# Tuning a minibinder against YhjQ

The target is YhjQ, a cellulose synthase operon protein from Caulobacteraceae. Its binding site combines a largely hydrophobic helix face with a strand and neighbouring loops.

Target sequence: MVLVVVSSPKGGVGKTTLVANLAVALRRRGRQVTAVDFDSQNALRFLLAPNHEGDLGVARCTARGLPWSAALVSGVDGVRVAPYGEASTAERLRMKDLLVEETLAESLAGLARSPDEIVIADTTPGEGRMQERLEALADLKLIVLLADAGSMALVPTYREGLMLRPISERPDTFGILNQVDPRRRLSRDIADFIAAHAPERFIGVVHYDEALAESAARGEPVVGAAPGSVAALDIDTIAGRLDRLTSPGSY

Starting binder: VTEAERQEMREHLLKILRRVYEIFGDPQVEYYLRLVENMDLSADELTDVFIDLLIFITKNPDKPKN

The two are predicted to dock like this:
Amino acid sequence: MVLVVVSSPKGGVGKTTLVANLAVALRRRGRQVTAVDFDSQNALRFLLAPNHEGDLGVARCTARGLPWSAALVSGVDGVRVAPYGEASTAERLRMKDLLVEETLAESLAGLARSPDEIVIADTTPGEGRMQERLEALADLKLIVLLADAGSMALVPTYREGLMLRPISERPDTFGILNQVDPRRRLSRDIADFIAAHAPERFIGVVHYDEALAESAARGEPVVGAAPGSVAALDIDTIAGRLDRLTSPGSY
Amino acid sequence: VTEAERQEMREHLLKILRRVYEIFGDPQVEYYLRLVENMDLSADELTDVFIDLLIFITKNPDKPKN
């Protein structure tokens, strides 16, 4: 398998929507894709498997000693989904206790049908032990970041650096700049900086697009619902780069 | 990266930092601004500062300080 781990510093940045759309876009490029939901919000299934009614997911499978393949659901366009699933507090705690790095690696490998299958993992936002374990196993890491400074709720105390390890020390890690609004000067300036000076550090940008929000509200990936939209085209461009980076012989 | 390219990158990053500082007025942004103004940073170090700035923005997407 090729493990792609998608993270964000904070919730509410559109990460789950991006994971769902990238999974569909990669499938449409002929890749075998399994999407795995590690977020207890259990939201990935609404975009990728909206007709699925079962409660089983990776959390309950882990707590009960079942293989994660028992939770697999056929999703949009042939994407397979391992949802987080329904879980009691006790089941969530048991999952955290049982998924040490070796067990996590075995469970993820058990989902893949071939060495070339892309397993894309949606993570809980922020930093945590599960995210650290997933990143240690990942072949590629994607960080969803925003360029919009549109509101203030909390201002952090002065600090010299926010990233534990500089991006220059993390060659397998790429940014996705999400919700880029060309009407906002800061968004344009940041996107222009990336294009001019650090294009290799970002796998792409996704523009703000009402079509993306509308399709998500309807439980549909935008790449299927509005394939000509700006966001769908942006996501397809990123998927093309992921396809190249994850293909045999790209190494 | 040539010295000319590094200086273009530095000036571009300073422009972004000044704009973010006008929006937030935060000591963290001021620290980055002074760092880039006063130090002879490599292209990799400038990229590291830029990504750190994006993490700051991402964690603080709320209204600009007024």

All structures and effects on binding here are computed, with no laboratory measurement behind them.

The 66-residue binder has three helices. Helix 1 lies along the target's Ile190, Phe193 and His197, helix 2 meets the loop around Arg159, and helix 3 reaches Pro9, Leu145 and Phe202. Each variant edits the best design so far, called the template, and is compared with it.

## 1. Pro61→Tyr

In the Pro61→Tyr variant, predicted recognition of the target is much better. In the loop after helix 3, proline only touches the target's Lys10. Tyrosine hydrogen-bonds to Lys10 through its backbone and rests against Leu146, so a freer backbone and a larger ring may both help. This becomes the template.

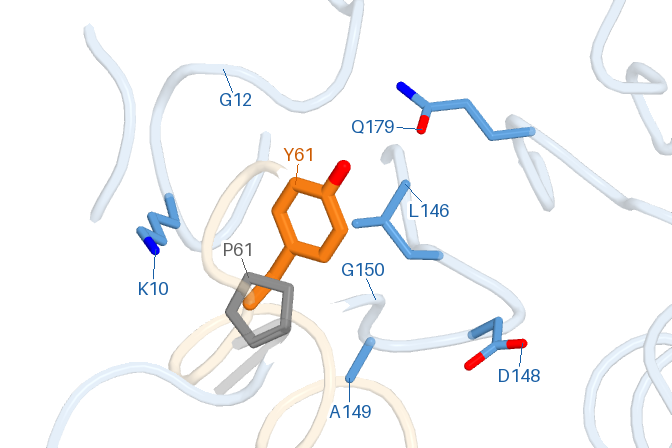
Pro61→Tyr near the target's Lys10 and Leu146, with the old side chain gray, the new one orange and target residues blue. Only one of the repeated predictions is pictured each time, with dashes for its possible hydrogen bonds; some don't hold up in repeat predictions, and the text doesn't count them.

## 2. Tyr31→Phe + Tyr32→Thr

Were the binder to take on Tyr31→Phe + Tyr32→Thr, the predicted result would be a large loss of binding. These helix 2 tyrosines graze the target's Tyr158 and Leu162, respectively, and neither replacement keeps a steady contact. Binder Tyr61 also loses its hydrogen bond to Lys10. Neither edit can be blamed alone, and both are dropped.

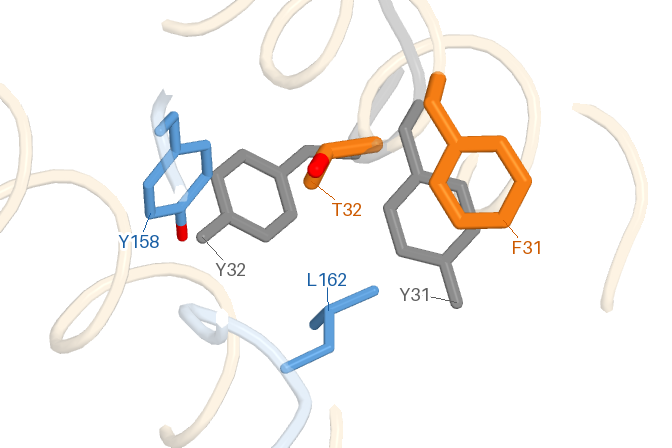
Tyr31→Phe + Tyr32→Thr beside the target's Tyr158 and Leu162.

## 3. Phe24→Trp + Ile55→Val

Phe24→Trp + Ile55→Val is predicted to bind more tightly than the template. Both positions keep their target partners: Ala149 and Met152 for Trp24 in helix 1, and Pro9 for Val55 in helix 3. Elsewhere, binder Asp26 gains a salt bridge to the target's Arg159. The broader tryptophan ring may cover its patch better, but neither edit is tested alone. Both are carried forward.

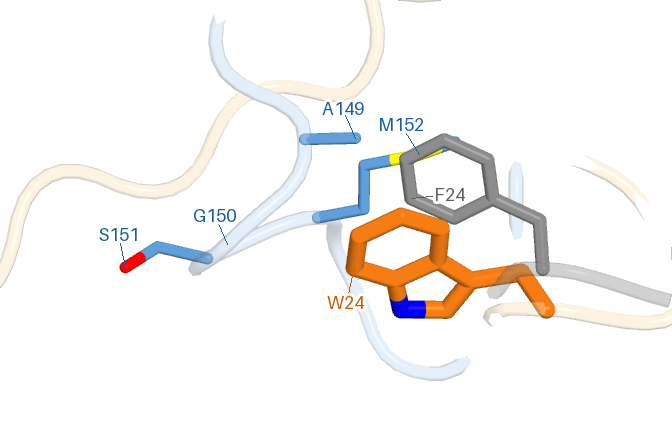
Phe24→Trp beside the target's Ala149 and Met152.

## 4. Gln28→Glu + Val55→Phe

In this model, Gln28→Glu + Val55→Phe appears to leave the binder much worse at binding. Phe55 reaches beyond the target's Pro9 to Ile143 and Leu145, while Glu28, in helix 2, gives up glutamine's faint contact with Arg159. Binder Arg19 also loses its salt bridge to the target's Asp189. The pair is discarded, with each edit's share unresolved.

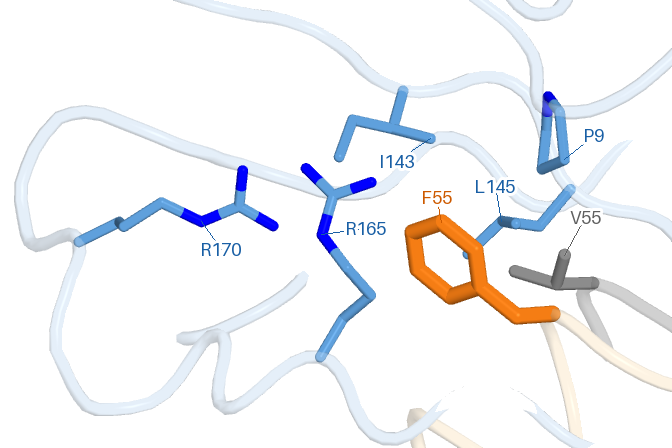
Val55→Phe near the target's Pro9, Ile143 and Leu145.

## 5. Gln28→Asn + Phe56→Ile

Gln28→Asn + Phe56→Ile makes the binder's predicted grip weaker. Both new residues touch the target's Leu162, whereas Gln28 brushes Arg159 and Phe56, in helix 3, lies against Met152. The salt bridge from binder Asp26 disappears too. Losing the ring's contact with methionine may contribute, and the template stays.

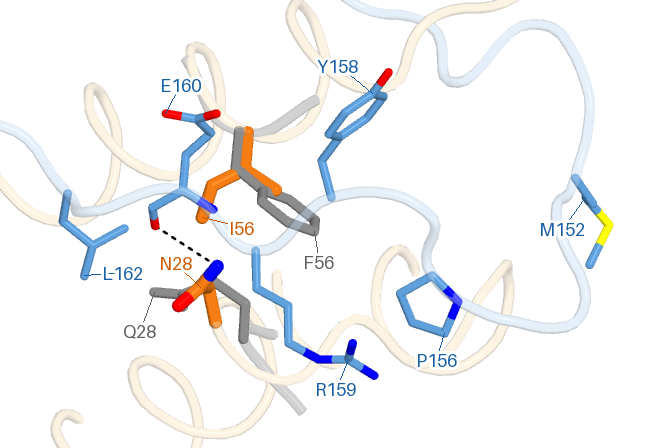
Gln28→Asn + Phe56→Ile near the target's Met152, Arg159 and Leu162.

## 6. Gln28→Glu

Per the model, Gln28→Glu alone probably lowers affinity sharply. Glutamate finds no steady partner, the binder shifts, and its Arg19 loses the salt bridge to the target's Asp189. Although Arg159 is nearby, so is the target's Glu160, which may repel the new charge. This edit could account for variant 4 without any harm from Phe55. It is not kept.

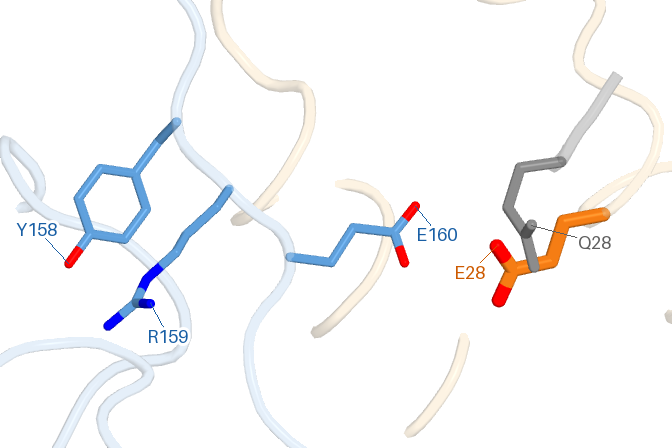
Gln28→Glu near the target's Tyr158, Arg159 and Glu160.

## 7. Leu54→Arg

With Leu54→Arg, modelled recognition is far poorer. This helix 3 leucine sits among the target's Leu145, Ile190 and Phe202. Arginine adds hydrogen bonds to the backbone of Leu146 and Asp148 but loses Phe202. Those bonds probably cannot repay the cost of putting a charge in a hydrophobic pocket, and leucine stays.

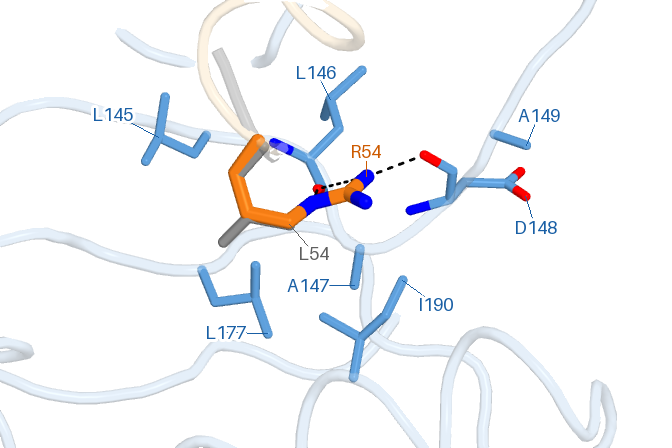
Leu54→Arg among the target's Leu145, Leu146, Asp148 and Ile190.

## 8. Ile57→Tyr

Adopting Ile57→Tyr would be expected to weaken binding greatly. Isoleucine, in helix 3, touches the target's Ala149. Tyrosine adds contact with Asp148 and Met152 and hydrogen-bonds to the backbone of Asp148 and Ala149. However, binder Asn60 loses its backbone bond to the target's Ala153, suggesting that the bulk disturbs the surrounding fit. The template stays.

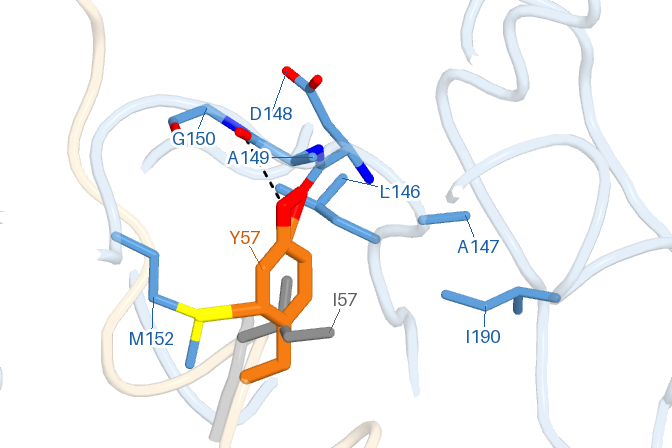
Ile57→Tyr against the target's Asp148, Ala149 and Met152.

## 9. Arg19→Phe

Arg19→Phe is probably indistinguishable from the template in predicted binding. Both side chains reach from helix 1 to the target's Arg185 and Leu186. Phenylalanine gives up the salt bridge to Asp189 but removes a like charge beside Arg185, and the two effects may cancel. Arginine is retained.

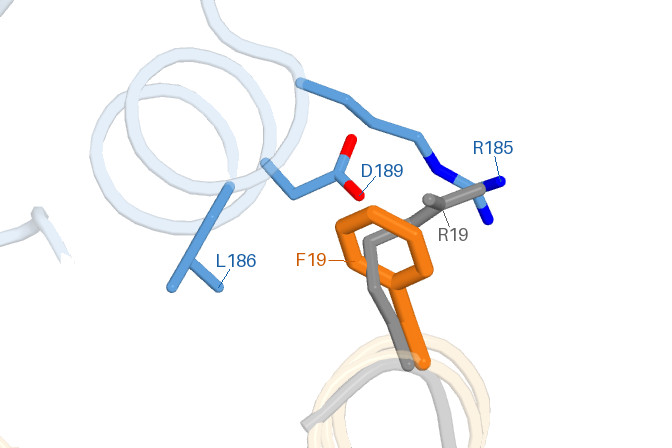
Arg19→Phe beside the target's Arg185, Leu186 and Asp189.

## 10. Pro64→Phe

Pro64→Phe appears to leave the modelled binder far worse at binding. Proline, in the binder's tail, touches the target's Ser151, while phenylalanine has no lasting contact. Binder Asp26 also loses its salt bridge. Proline's rigidity may hold the tail in place, though the contacts hardly explain so large a drop. The edit is dropped.

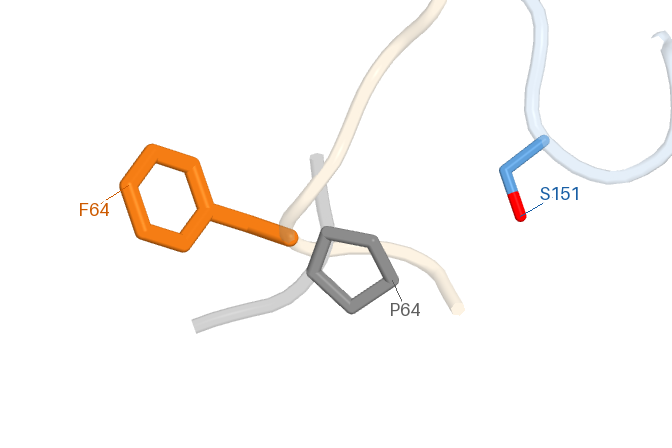
Pro64→Phe near the target's Ser151.

## 11. Met9→Ile + Tyr32→Ser

Met9→Ile + Tyr32→Ser makes predicted binding much weaker. In helix 1, Ile9 keeps methionine's contacts with the target's Phe193 and His197, and neither residue at position 32 steadily touches the target. These contacts do not explain the loss. Variant 2 also removes Tyr32, hinting that it supports the binder's own structure. Neither edit is kept.

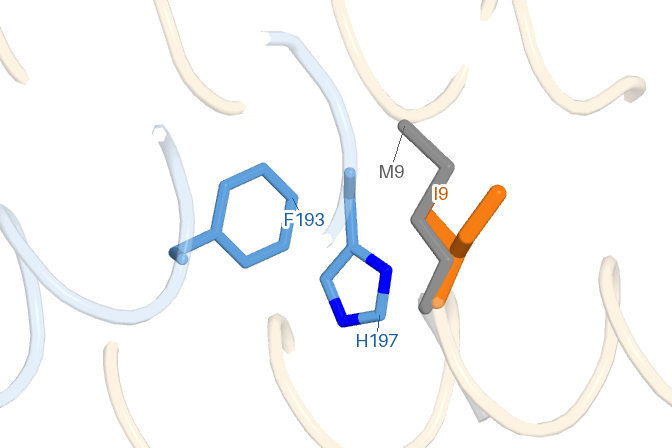
Met9→Ile beside the target's Phe193 and His197.

## 12. Gln28→Phe

According to the model, Gln28→Phe probably leaves affinity about the same. The ring trades a glancing contact with the target's Arg159 for one with Leu162. Since a large neutral residue is tolerated, glutamate's problem looks more like charge than size. Glutamine remains.

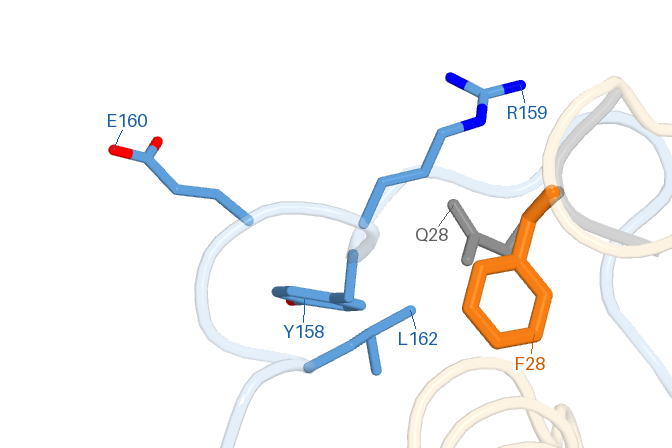
Gln28→Phe near the target's Arg159, Glu160 and Leu162.

## 13. Met9→Ala + His12→Ser + Val20→Ala + Val55→Phe

In the Met9→Ala + His12→Ser + Val20→Ala + Val55→Phe variant, predicted recognition is better. Three helix 1 side chains shrink: Ala9 keeps only the target's His197, Ser12 keeps Phe193 but loses the hydrogen bond to His197, and Ala20 merely skims Leu186. Meanwhile, Phe55 extends from Pro9 to Met163 and Leu164. A slimmer helix 1 may let the binder settle around the larger ring, but no single edit can take the credit. All four enter the template.

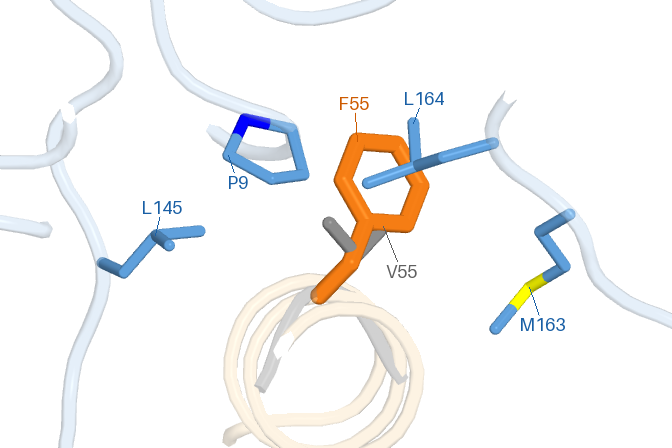
Val55→Phe among the target's Pro9, Leu145, Met163 and Leu164.

## 14. Glu8→Lys + Phe50→Leu + Thr58→Val + Asn60→Leu

Taking on Glu8→Lys + Phe50→Leu + Thr58→Val + Asn60→Leu would bring a steep predicted loss of binding. In helix 3, Leu50 no longer reaches the target's Phe202, and Val58 gains Lys10 but lacks the hydroxyl for threonine's bond to the Leu146 backbone. Lys8 and Leu60 keep their predecessors' contacts. The changes at 50 and 58 are plausible causes, though neither is isolated, and the template stays.

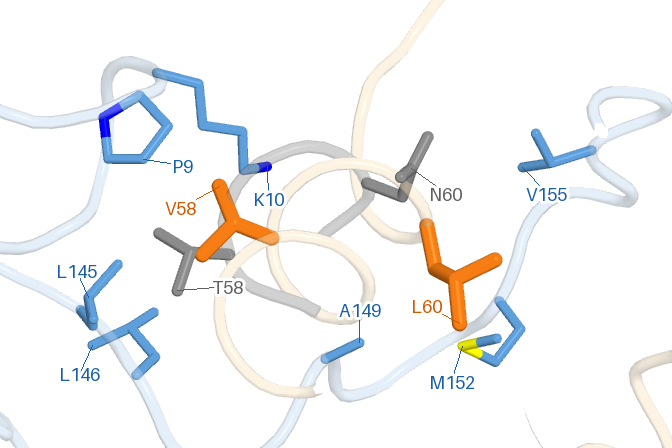
Thr58→Val + Asn60→Leu near the target's Pro9, Lys10, Leu146 and Met152.

## 15. Ala9→Gln + Asp52→Ala

Ala9→Gln + Asp52→Ala is expected to bind more loosely than the template. Gln9 regains contact with the target's Phe193. In helix 3, however, Asp52 hydrogen-bonds to the backbone of the target's Met163 and Leu164, while alanine only grazes Leu164. Helix 2 loses nearby contacts too, suggesting that aspartate steadies this target loop. Both edits are dropped.

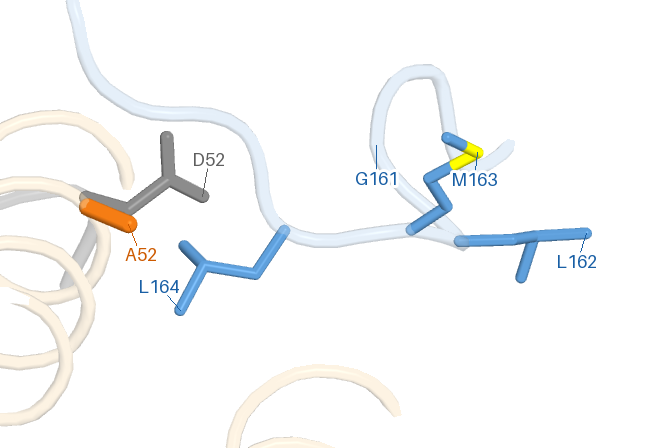
Asp52→Ala beside the target's Leu162, Met163 and Leu164.

## 16. Gln28→Glu

On this template, the model indicates that Gln28→Glu lowers affinity greatly. Gln28 now lies against the target's Tyr158 and hydrogen-bonds to the Arg159 backbone. Glutamate loses that bond, and binder Tyr31 lets go of the target's Glu160 and Gly161. Repulsion from Glu160 is again plausible, and glutamate also lacks glutamine's donor group. Glutamine stays.

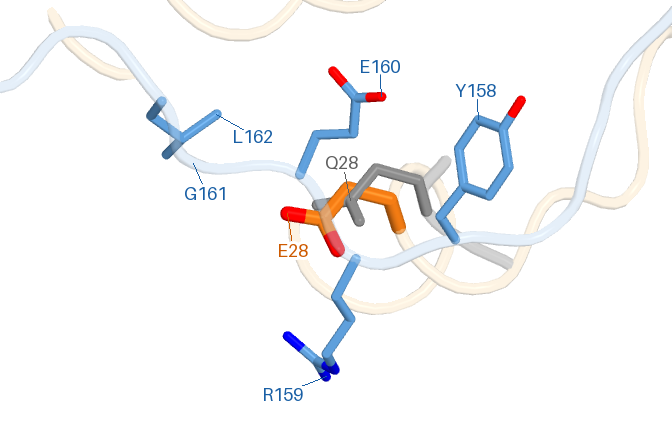
Gln28→Glu near the target's Tyr158, Arg159, Glu160 and Gly161.

## What the target wants

The best design is variant 13, predicted to bind far better than the start, with a confidently modelled interface. Its net edits are Met9→Ala + His12→Ser + Val20→Ala + Phe24→Trp + Ile55→Phe + Pro61→Tyr.

Final binder: VTEAERQEARESLLKILRRAYEIWGDPQVEYYLRLVENMDLSADELTDVFIDLLFFITKNYDKPKN

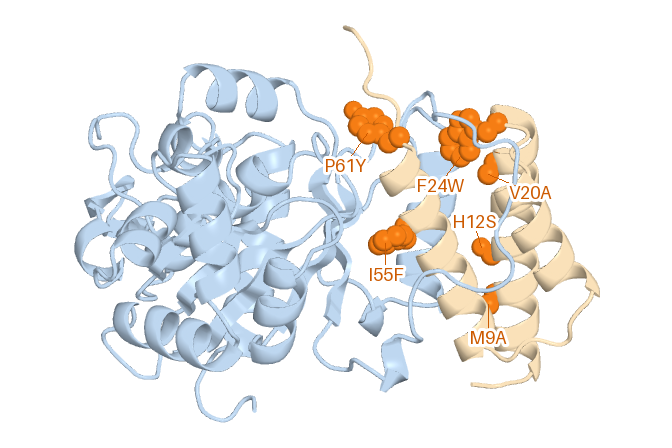
The final complex, with the target pale blue, the binder pale orange and side chains that differ from the start as orange spheres.

The predictions favor a hydrophobic helix 3, with Phe50 and Leu54 against the target's Ile190 and Phe202, Phe55 by Pro9, and Phe56 and a compact Ile57 by Met152. Binder Asp52 and Thr58 supply hydrogen bonds to the target's backbone. Tyr61, reaching the target's Lys10 and Leu146, is the one improvement isolated as a single edit. In helix 1, Trp24 covers the target's Met152, and small residues at 9, 12 and 20 work in combination with Phe55.

Binder position 19 accepts arginine or phenylalanine, and position 28 glutamine or phenylalanine. The predictions argue against glutamate at 28, arginine at 54, tyrosine at 57, phenylalanine in place of Pro64 and, less certainly, shrinking Tyr32. Extra hydrogen bonds are not enough when a side chain's charge or size does not suit its surroundings.